# Editing an antibody against a plasmid stabilization protein

The target is a plasmid stabilization system family protein from the Rhizobium/Agrobacterium group.

Target sequence: MTRPLIIHPDAAGELNDLYDYIAERSGSDRAWSYVSAVKSFLADLCAYPERGSLRSGAVDGLRIIGFRRRLSIAFVAREGDVLVLGFFYAGRNIDAALLDQRANPTEGP

Starting Fv, numbered sequentially along each chain: VH: QVQLVESGGNVVQPGRSLRLSCTASGFSFFNKFIHWVRQAPDKGLEWVAIINDFINVKFYADSVKGRFTISRDNSKDTLYLQMNSLRAEDTAVYYCAKQLSKPGPYHYMDVWGQGTTVTVSS VL: DIQMTQSPSTLSASVGDRVTITCRASQSVSSNLAWYQQKPGKAPKLLIYKASTLQSGVPSRFSGSGSGTEFTLTISGLQPDDFATYYCQQGNFPPTFGQGTKVEIK

Predicted structure:
Amino acid sequence: MTRPLIIHPDAAGELNDLYDYIAERSGSDRAWSYVSAVKSFLADLCAYPERGSLRSGAVDGLRIIGFRRRLSIAFVAREGDVLVLGFFYAGRNIDAALLDQRANPTEGP
Amino acid sequence: QVQLVESGGNVVQPGRSLRLSCTASGFSFFNKFIHWVRQAPDKGLEWVAIINDFINVKFYADSVKGRFTISRDNSKDTLYLQMNSLRAEDTAVYYCAKQLSKPGPYHYMDVWGQGTTVTVSS
Amino acid sequence: DIQMTQSPSTLSASVGDRVTITCRASQSVSSNLAWYQQKPGKAPKLLIYKASTLQSGVPSRFSGSGSGTEFTLTISGLQPDDFATYYCQQGNFPPTFGQGTKVEIK
């Protein structure tokens, strides 16, 4: 039984940006192929979510896993799902504060 | 040339269902974030739902979660909002809106339809 | 969810006036803030995004400023076309709107 994949909308924006980046530089066929491979990888990740490097810090259960050397994917495996918190391409620094904000959204007063 | 057009608004009784449509012209919904936003009579704007079907993103406001479903028909560049178990507080003008295509985590809407009116009353 | 509070609720002004509308967030949104204009019976129109960036086609008399929790929209030299309702919106997920500020002719 595979947990459902959930991509935080801000993380989804990062994946959308990556598509546009690759499409502009290498064409839409390559962008489509790359992002489709990321989607397939994320589906496989939901079947075996105990992969990647577990990181200690503000986000409990935060894991980082690499995809094809250039992409780091930040996620947590929760009781009912796998939540993707961020995509960091081409060696961009992993922003722990950003990931904490996405993992723990604040309720208004 | 870039347009969104909503349709399907009607007057219905509480507990009934209604399906709204949003059709794009001048651009494709492919890998775009599209929102539904509603506005009750003489009230402000309320975000309802977001979709990007290419990257499998669908989210709903708590006020409609479990009752509303957003979906897409890629072949027609048409979005749907299926609204079940309608309540009086769902009465509003419903807009579909395209998110501004700029890098970053910014959920702003740069293209809006003219809206379609849903009235839920006995 | 992040609450957005606008002030004033209603503002009366004359053509040529400088008007300022304030928007406050219940927590920091950095610069992730947009302003919209809406006329009766019409859809909202995006004016400003990222707190201070003017959307294409919007007159330069509109400007935005602020960061964190407090933001302003300024209209310098109010024109007849500017009498409308203005909304702020924070752009983090989920997006939320202020309650609106109606700008009326005095």
């Amino acid at each position: 039984m595979t947990r459902p994949l959930i991509i935080h909308p801000d993380a989804a924006g990062e994946l959308n940006d990556l598509y546009d980046y690759i499409a502009e530089r290498s064409g839409s066929d390559r962008a489509w192929s790359y992002v489709s491979a990321v989607k397939s990888f994320l589906a496989d990740l939901c079947a075996y979510p105990e992969r990647g490097s577990l990181r200690s810090g503000a986000v409990d259960g935060l894991r980082i896993i690499g995809f094809r050397r250039r992409l780091s994917i930040a996620f947590v495996a929760r009781e009912g799902d796998v939540l993707v918190l961020g995509f960091f391409y081409a060696g961009r620094n992993i922003d722990a504060a950003l990931l904490d904000q996405r993992a723990n959204p604040t309720e208004g007063p | 040339q870039v347009q969104l057009v909503e349709s399907g608004g009607n007057v219905v009784q509480p507990g009934r269902s209604l399906r709204l449509s949003c059709t794009a012209s001048g651009f494709s919904f492919f890998n775009k974030f599209i929102h539904w936003v509603r506005q009750a009579p003489d009230k402000g704007l309320e975000w309802v739902a977001i979709i990007n079907d290419f990257i499998n993103v669908k989210f709903y406001a708590d006020s409609v979660k479990g009752r509303f479903t957003i979906s897409r028909d890629n072949s027609k560049d048409t979005l749907y909002l299926q609204m079940n178990s309608l309540r009086a507080e769902d009465t509003a003008v419903y807009y579909c809106a395209k998110q501004l295509s700029k890098p970053g985590p910014y959920h702003y809407m740069d293209v809006w339809g003219q809206g379609t009116t849903v009235t839920v009353s006995s | 969810d992040i609450q957005m509070t606008q002030s004033p609720s209603t503002l009366s002004a004359s053509v040529g006036d400088r008007v300022t509308i304030t928007c406050r967030a219940s927590q920091s949104v950095s610069s992730n803030l947009a302003w919209y204009q809406q006329k009766p019976g019409k859809a909202p129109k995006l004016l400003i995004y990222k707190a201070s960036t003017l959307q294409s086609g919007v007159p330069s008399r509109f400007s935005g400023s602020g960061s964190g929790t407090e933001f302003t929209l300024t209209i310098s030299g109010l024109q007849p076309d500017d009498f409308a309702t203005y909304y702020c919106q924070q752009g983090n997920f989920p997006p939320t709107f202020g309650q609106g500020t109606k700008v009326e002719i005095k």

All structures and changes in binding described here are predicted, not measured.

## 1. VH 31

What happens with N to H at position 31, in CDR-H1 of VH?

Result: Predicted binding is essentially unchanged, and the starting design remains the incumbent. VH N31 hydrogen-bonds to target N16 through both backbone and side chain. Histidine keeps those bonds, adds one to target D20 and rests against target N16 and Y19. VH N52 and I55 also pick up target N16. These extra contacts bring no evident benefit.

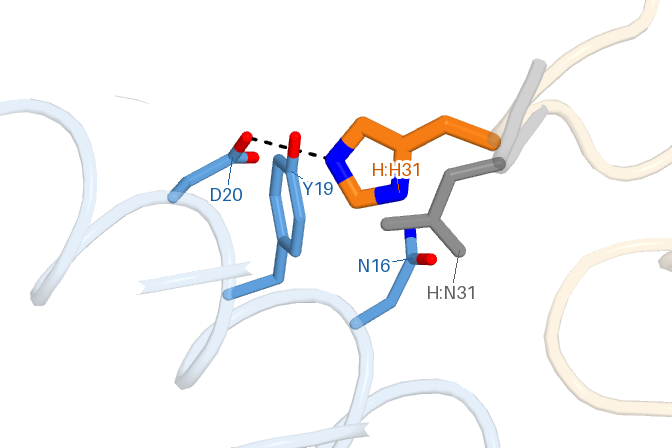
VH N to H at position 31, with the old side chain gray, the new one orange, and target N16, Y19 and D20 blue. Each close-up shows one of several predicted models, with close polar atoms joined by dashes; the text follows the consensus of the predictions, so the two can differ.

## 2. VH 59

Is there room for Y in the edit F to Y at position 59, in CDR-H2 of VH?

Result: The edit is predicted to be severely damaging and is dropped. VH F59 lies against target I6, I7 and P9, a nonpolar patch that includes part of a strand. A hydroxyl may be hard to accommodate there, but the variant cannot be placed reliably enough to tell.

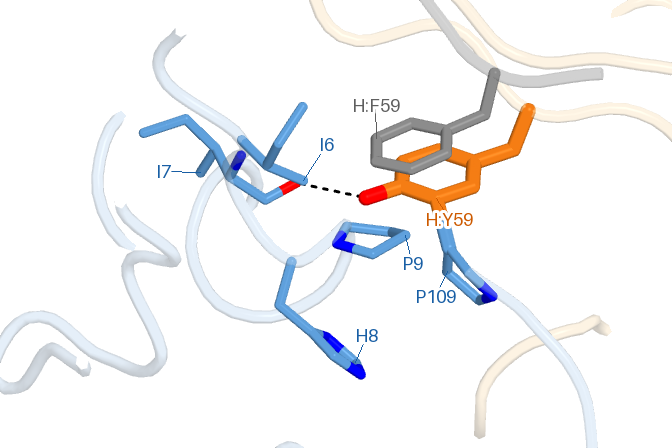
VH F to Y at position 59, beside target I6, I7, H8 and P9.

## 3. VL 92

What does N to R at position 92, in CDR-L3 of VL, do?

Result: The variant outperforms in silico and becomes the incumbent. VL N92 has no consistent contact with the target, whereas arginine lies against target Q101. Its greater length probably lets an idle position reach a helix near the target's C-terminus.

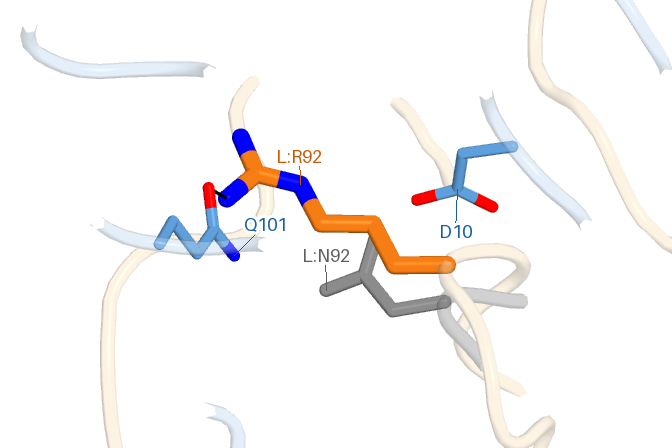
VL N to R at position 92, with target D10 and Q101.

## 4. VH 31

With VL R92 in place, how does VH N to H at position 31 fare?

Result: The edit is predicted to be tolerated, with no real gain, so asparagine stays. Histidine retains the backbone bond to target N16 but trades the side-chain bond for one to target D20. It also leans on target N16 and Y19, while VH N52 gains a bond to target N16.

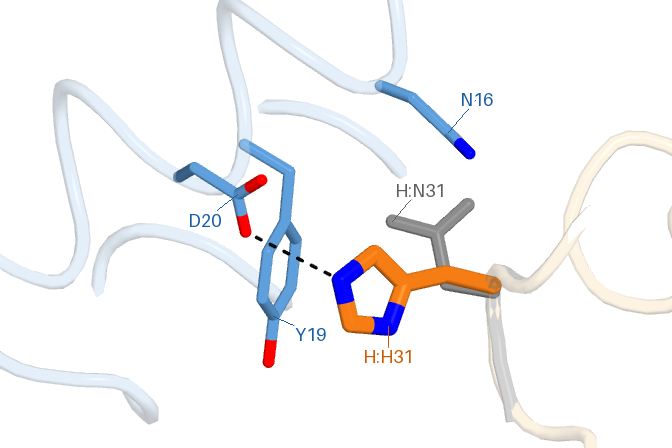
VH N to H at position 31, near target N16, Y19 and D20.

## 5. VH 30 and VL 93

Can methionine stand in for two rings, with F to M at position 30 in VH and F to M at position 93 in VL?

Result: The pair is predicted to diminish binding sharply and is discarded. In the incumbent, VH F30 meets target Y19 and W32, and VL F93 covers target H8 and P9. Flexible chains may replace these flat faces poorly. However, the modelled complex is too uncertain to read, and neither edit can be singled out.

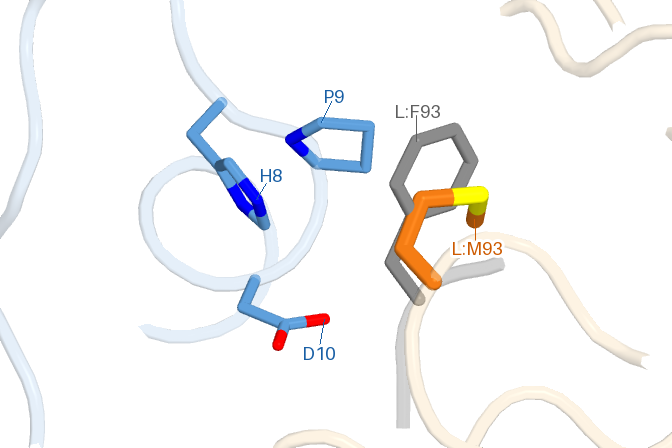
VL F to M at position 93, with target H8, P9 and D10.

## 6. VH 55

Does moving a branch matter, as in I to L at position 55, in CDR-H2 of VH?

Result: The variant is predicted to bind more tightly and takes over as incumbent. VH I55 sits against A12 and L15 on a target helix. Leucine keeps both and, in this model, also reaches target N16. The two side chains are equally large and similarly hydrophobic, so branching farther from the backbone probably gives a better fit.

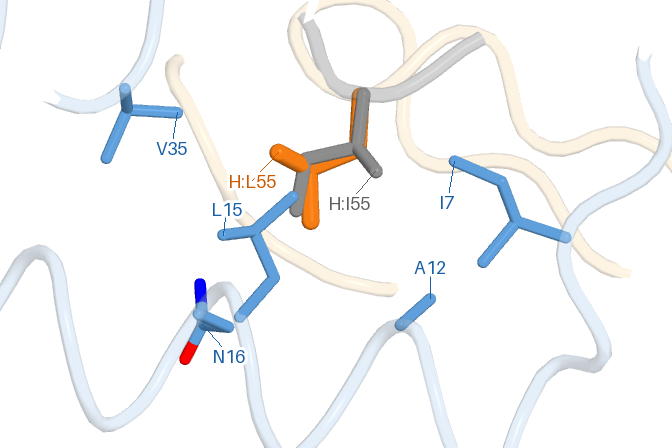
VH I to L at position 55, among target I7, A12, L15, N16 and V35.

## 7. VH 57

What about V to Y at position 57, in the same VH loop?

Result: This variant underperforms badly in silico, and valine stays. VH V57 only grazes target I7, P9 and A12, but light contact need not mean spare room. Tyrosine may be too bulky, although no trustworthy pose emerges to confirm a clash.

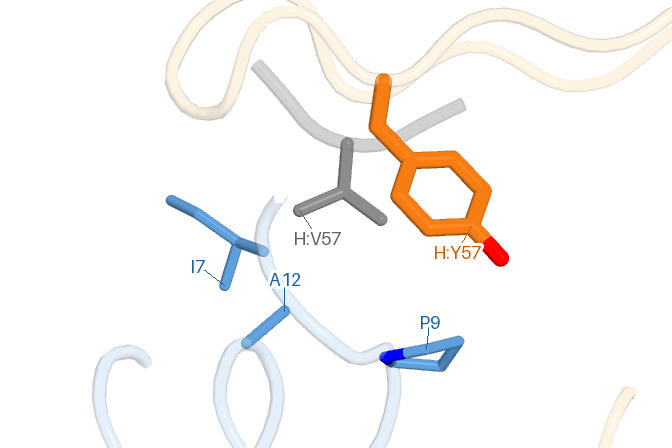
VH V to Y at position 57, facing target I7, P9 and A12.

## 8. VH 59 and VL 92

How does F to Y at position 59 in VH combine with R to Q at position 92 in VL?

Result: Predicted binding is much weaker, and neither edit is kept. VH Y59 retains target I6 and P9, but its packing against target I7 gives way to a hydrogen bond with that residue's backbone. VL R92 both bonds to and lies along target Q101 in the incumbent, and glutamine keeps only the bond. The tyrosine is a suspect, given variant 2, but both edits give up packing.

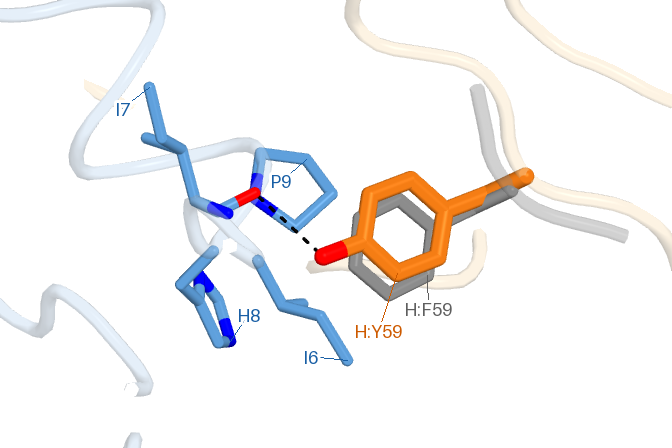
VH F to Y at position 59, against target I6, I7, H8 and P9.

## 9. VH 31

Now that the incumbent also carries VH L55, what comes of VH N to H at position 31?

Result: The edit is again neutral in silico and is not adopted. Histidine preserves both of asparagine's bonds to target N16, adds one to target D20 and touches target N16 and Y19. VH N52 again bonds to target N16. Across three backgrounds, a richer set of contacts has made little predicted difference.

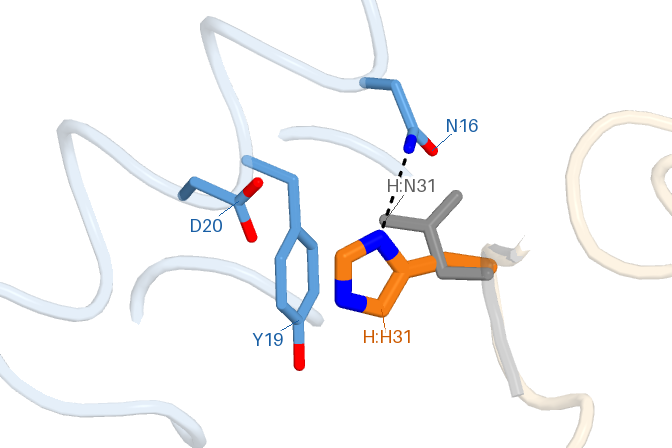
VH N to H at position 31, alongside target N16, Y19 and D20.

## 10. VH 54 and 56

What follows from two edits in CDR-H2 of VH, F to M at position 54 and N to D at position 56?

Result: Together they are predicted to boost binding, and both enter the incumbent. VH M54 keeps the ring's contacts with target Y19, W32 and V35 and the backbone bond to target K39, and it adds target N16. VH N56 only brushes target K39, whereas aspartate forms a salt bridge with it.

Nearby, VH N31 shifts its side-chain bond from target N16 to D20 and meets target Y19, while VH N52 bonds to target N16. Charge pairing and a more adaptable hydrophobic side chain are both plausible causes, but neither edit is tested alone.

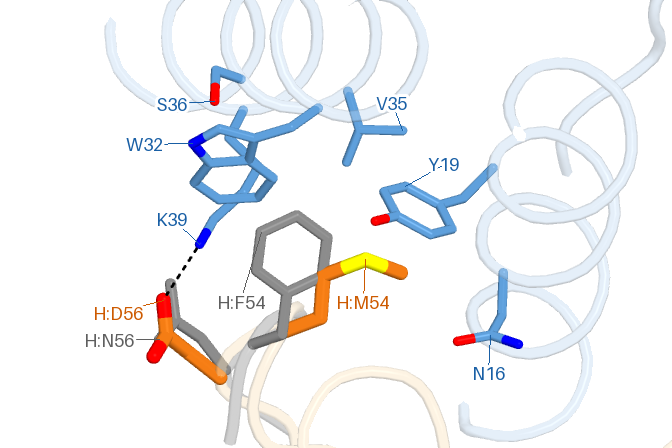
VH F to M at position 54 and N to D at position 56, with target N16, Y19, W32, V35, S36 and K39.

## 11. VH 30

How does a larger ring do, with F to W at position 30 in CDR-H1 of VH?

Result: Tryptophan is predicted to be tolerated without advantage, so phenylalanine remains. Both rings contact target Y19 and W32. VL F93 gains a backbone bond to target D10, but VH N31 loses target Y19 and D20, and VH V57 loses target A12. These changes may roughly cancel.

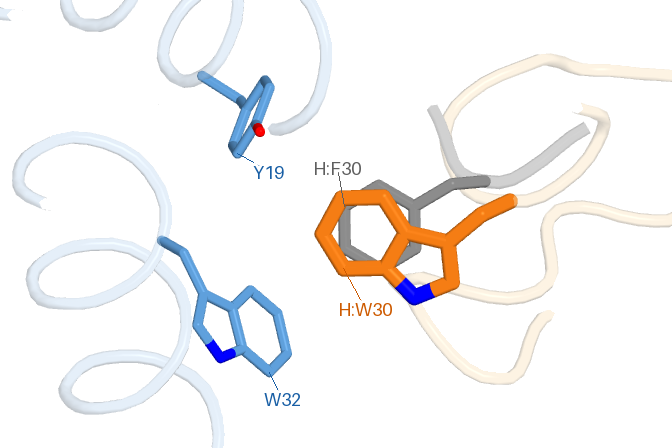
VH F to W at position 30, next to target Y19 and W32.

## 12. VH 59 and 104

What is the effect in VH of F to T at position 59 together with G to K at position 104, in CDR-H3?

Result: The variant is predicted to bind far more weakly and is set aside. VH T59 keeps target P9 but loses I6 and I7. The backbone of VH G104 bonds to target D17, which lysine merely skims despite its opposite charge. A new salt bridge between VH K102 and target E24 evidently does not compensate. Either edit could be responsible.

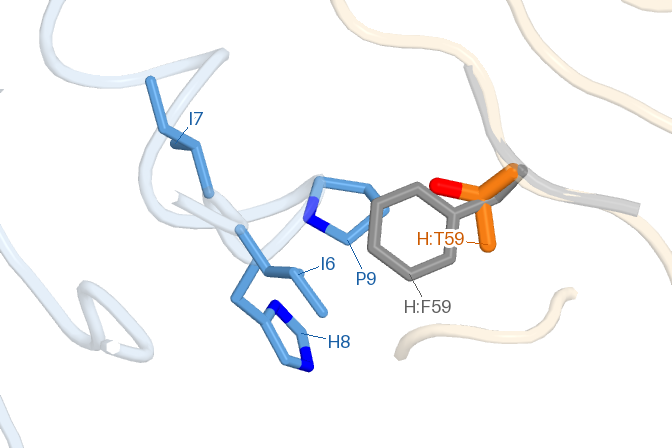
VH F to T at position 59, with target I6, I7, H8 and P9.

## 13. VH 59

Is hydrophobicity enough when VH undergoes F to L at position 59?

Result: The variant underperforms in silico, and phenylalanine is retained. Leucine holds target P9, which VH I50 now also touches, but loses target I6 and I7. Taken with the tyrosine and threonine variants, this suggests that the patch favors a ring that is both broad and nonpolar.

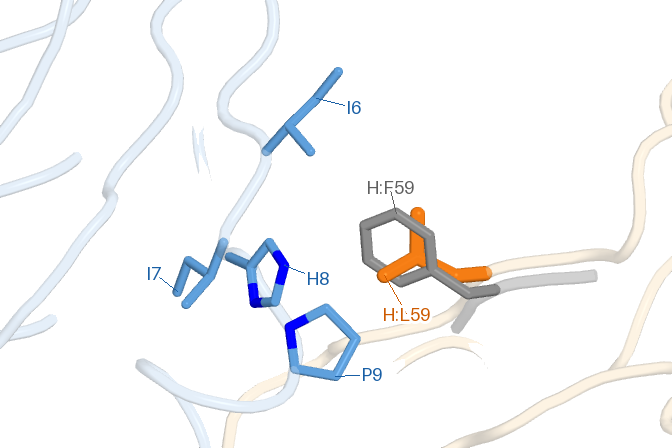
VH F to L at position 59, near target I6, I7, H8 and P9.

## 14. VH 56 and 103

How does the target receive VH D to F at position 56 plus VH P to K at position 103?

Result: The combination is predicted to be highly damaging, and the incumbent stands. VH 56 gives up its salt bridge to target K39. The phenylalanine instead meets target L5 and I7, with a bond between its backbone and that of I7. Where VH P103 hardly reaches target D17, lysine lies against it and forms a salt bridge with target D20.

The pose also moves. VH F30 and N31 lose target Y19, and the backbone bond from VH N31 to target N16 is replaced by a side-chain bond. The new contacts seem to come at the expense of established ones, though the blame cannot be divided.

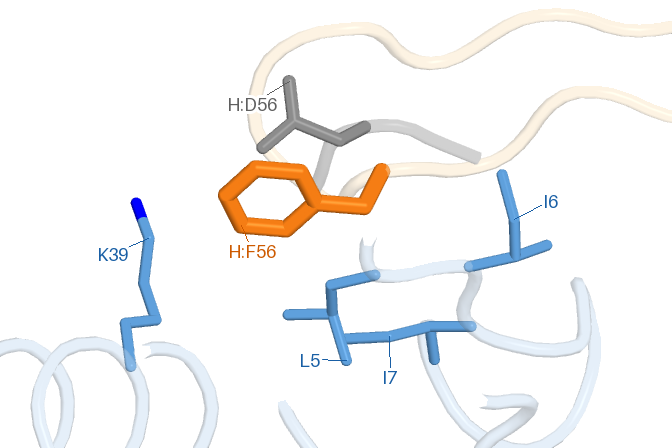
VH D to F at position 56, with target L5, I6, I7 and K39 and the old binder laid onto the new pose.

## 15. VL 93

What does F to V at position 93, in CDR-L3 of VL, bring?

Result: It is predicted to diminish binding greatly and is not kept. VL F93 spans target H8 and P9, while valine reaches only P9. VH F59 also loses target I7, which suggests that the two phenylalanines support each other on this stretch of the target.

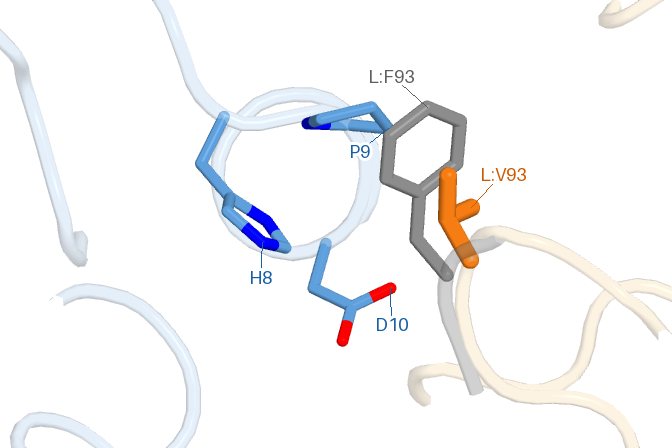
VL F to V at position 93, beside target H8, P9 and D10.

## 16. VL 93

And what of VL F to R at position 93?

Result: Arginine, too, falls far below the incumbent in silico and is rejected. It has length, and target D10 is close, but a flexible charged chain probably cannot cover target H8 and P9 as the ring does. The pose is too doubtful to show its contacts.

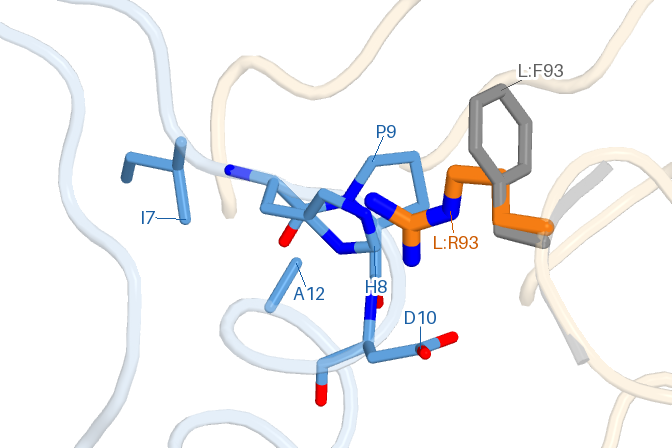
VL F to R at position 93, laid onto the earlier design's pose, with target I7, H8, P9, D10 and A12.

## 17. VH 30 and 55

What happens in VH with F to I at position 30 and L to R at position 55?

Result: Much weaker binding is predicted, so both edits are dropped. The first removes the ring that meets target Y19 and W32. The second puts a charge where leucine meets the nonpolar target A12 and L15. Either could be costly, and the model settles on no dependable arrangement that would distinguish them.

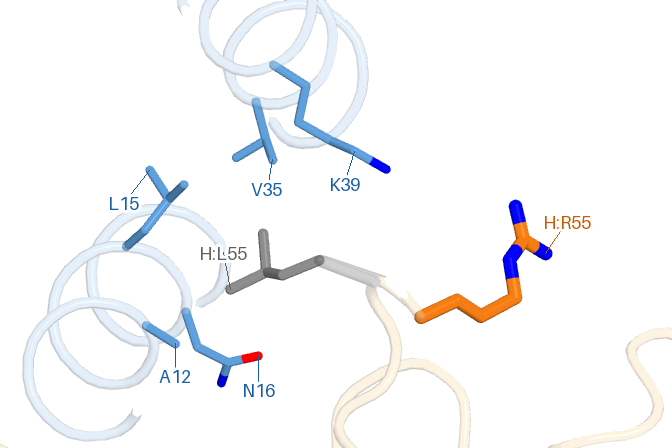
VH L to R at position 55, laid onto the earlier design's pose, with target A12, L15, N16, V35 and K39.

## 18. VH 33 and VL 93

How does F to E at position 33 in VH fare alongside F to Y at position 93 in VL?

Result: The variant underperforms by a wide margin in silico and is not carried forward. VH F33 lies on the target helix at A12, G13 and N16, whereas glutamate makes only glancing contact with target P9, A12 and G13. VL Y93 keeps target H8 and P9. Elsewhere, VH D56 loses its salt bridge as VH L55 meets target K39, and VH V57 loses target A12. The glutamate looks the likelier cause, but the tyrosine's effect is not isolated.

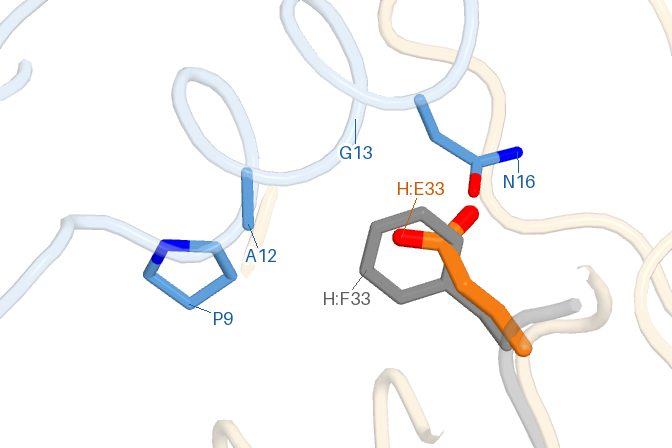
VH F to E at position 33, with target P9, A12, G13 and N16.

## What does this target want from a binder?

The best design overall is variant 10. It carries VL N to R at position 92 and, in VH, F to M at position 54, I to L at position 55 and N to D at position 56. Its interface is modelled with confidence, and it is predicted to bind much more tightly than the starting design.

Final sequence: VH: QVQLVESGGNVVQPGRSLRLSCTASGFSFFNKFIHWVRQAPDKGLEWVAIINDMLDVKFYADSVKGRFTISRDNSKDTLYLQMNSLRAEDTAVYYCAKQLSKPGPYHYMDVWGQGTTVTVSS VL: DIQMTQSPSTLSASVGDRVTITCRASQSVSSNLAWYQQKPGKAPKLLIYKASTLQSGVPSRFSGSGSGTEFTLTISGLQPDDFATYYCQQGRFPPTFGQGTKVEIK

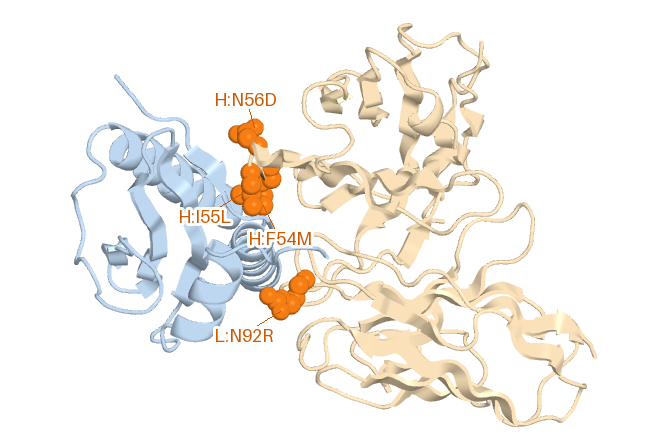
The final complex, with the target pale blue, the binder pale orange and side chains that differ from the start as orange spheres.

The predictions favor phenylalanine at VH 59 and VL 93, covering target I6 through P9. They favor leucine at VH 55 against target A12 and L15, and a small valine over tyrosine at VH 57. At VH 30, either phenylalanine or tryptophan suits target Y19 and W32. Keeping VH F33 on the helix also looks prudent, though that evidence comes from a paired edit.

Around this core, the predictions favor a long arginine at VL 92 reaching target Q101, and the combination of VH M54 on target Y19, W32 and V35 with VH D56 opposite target K39. Asparagine and histidine serve about equally at VH 31. The best design also retains hydrogen bonds from VH G104 to target D17 and from VH H107 to target D10.

The predictions argue against shrinking the rings at VH 59 and VL 93, adding a hydroxyl at VH 59, or putting charges on nonpolar patches. They do not reward a new hydrogen bond or salt bridge that arrives with the loss of established packing.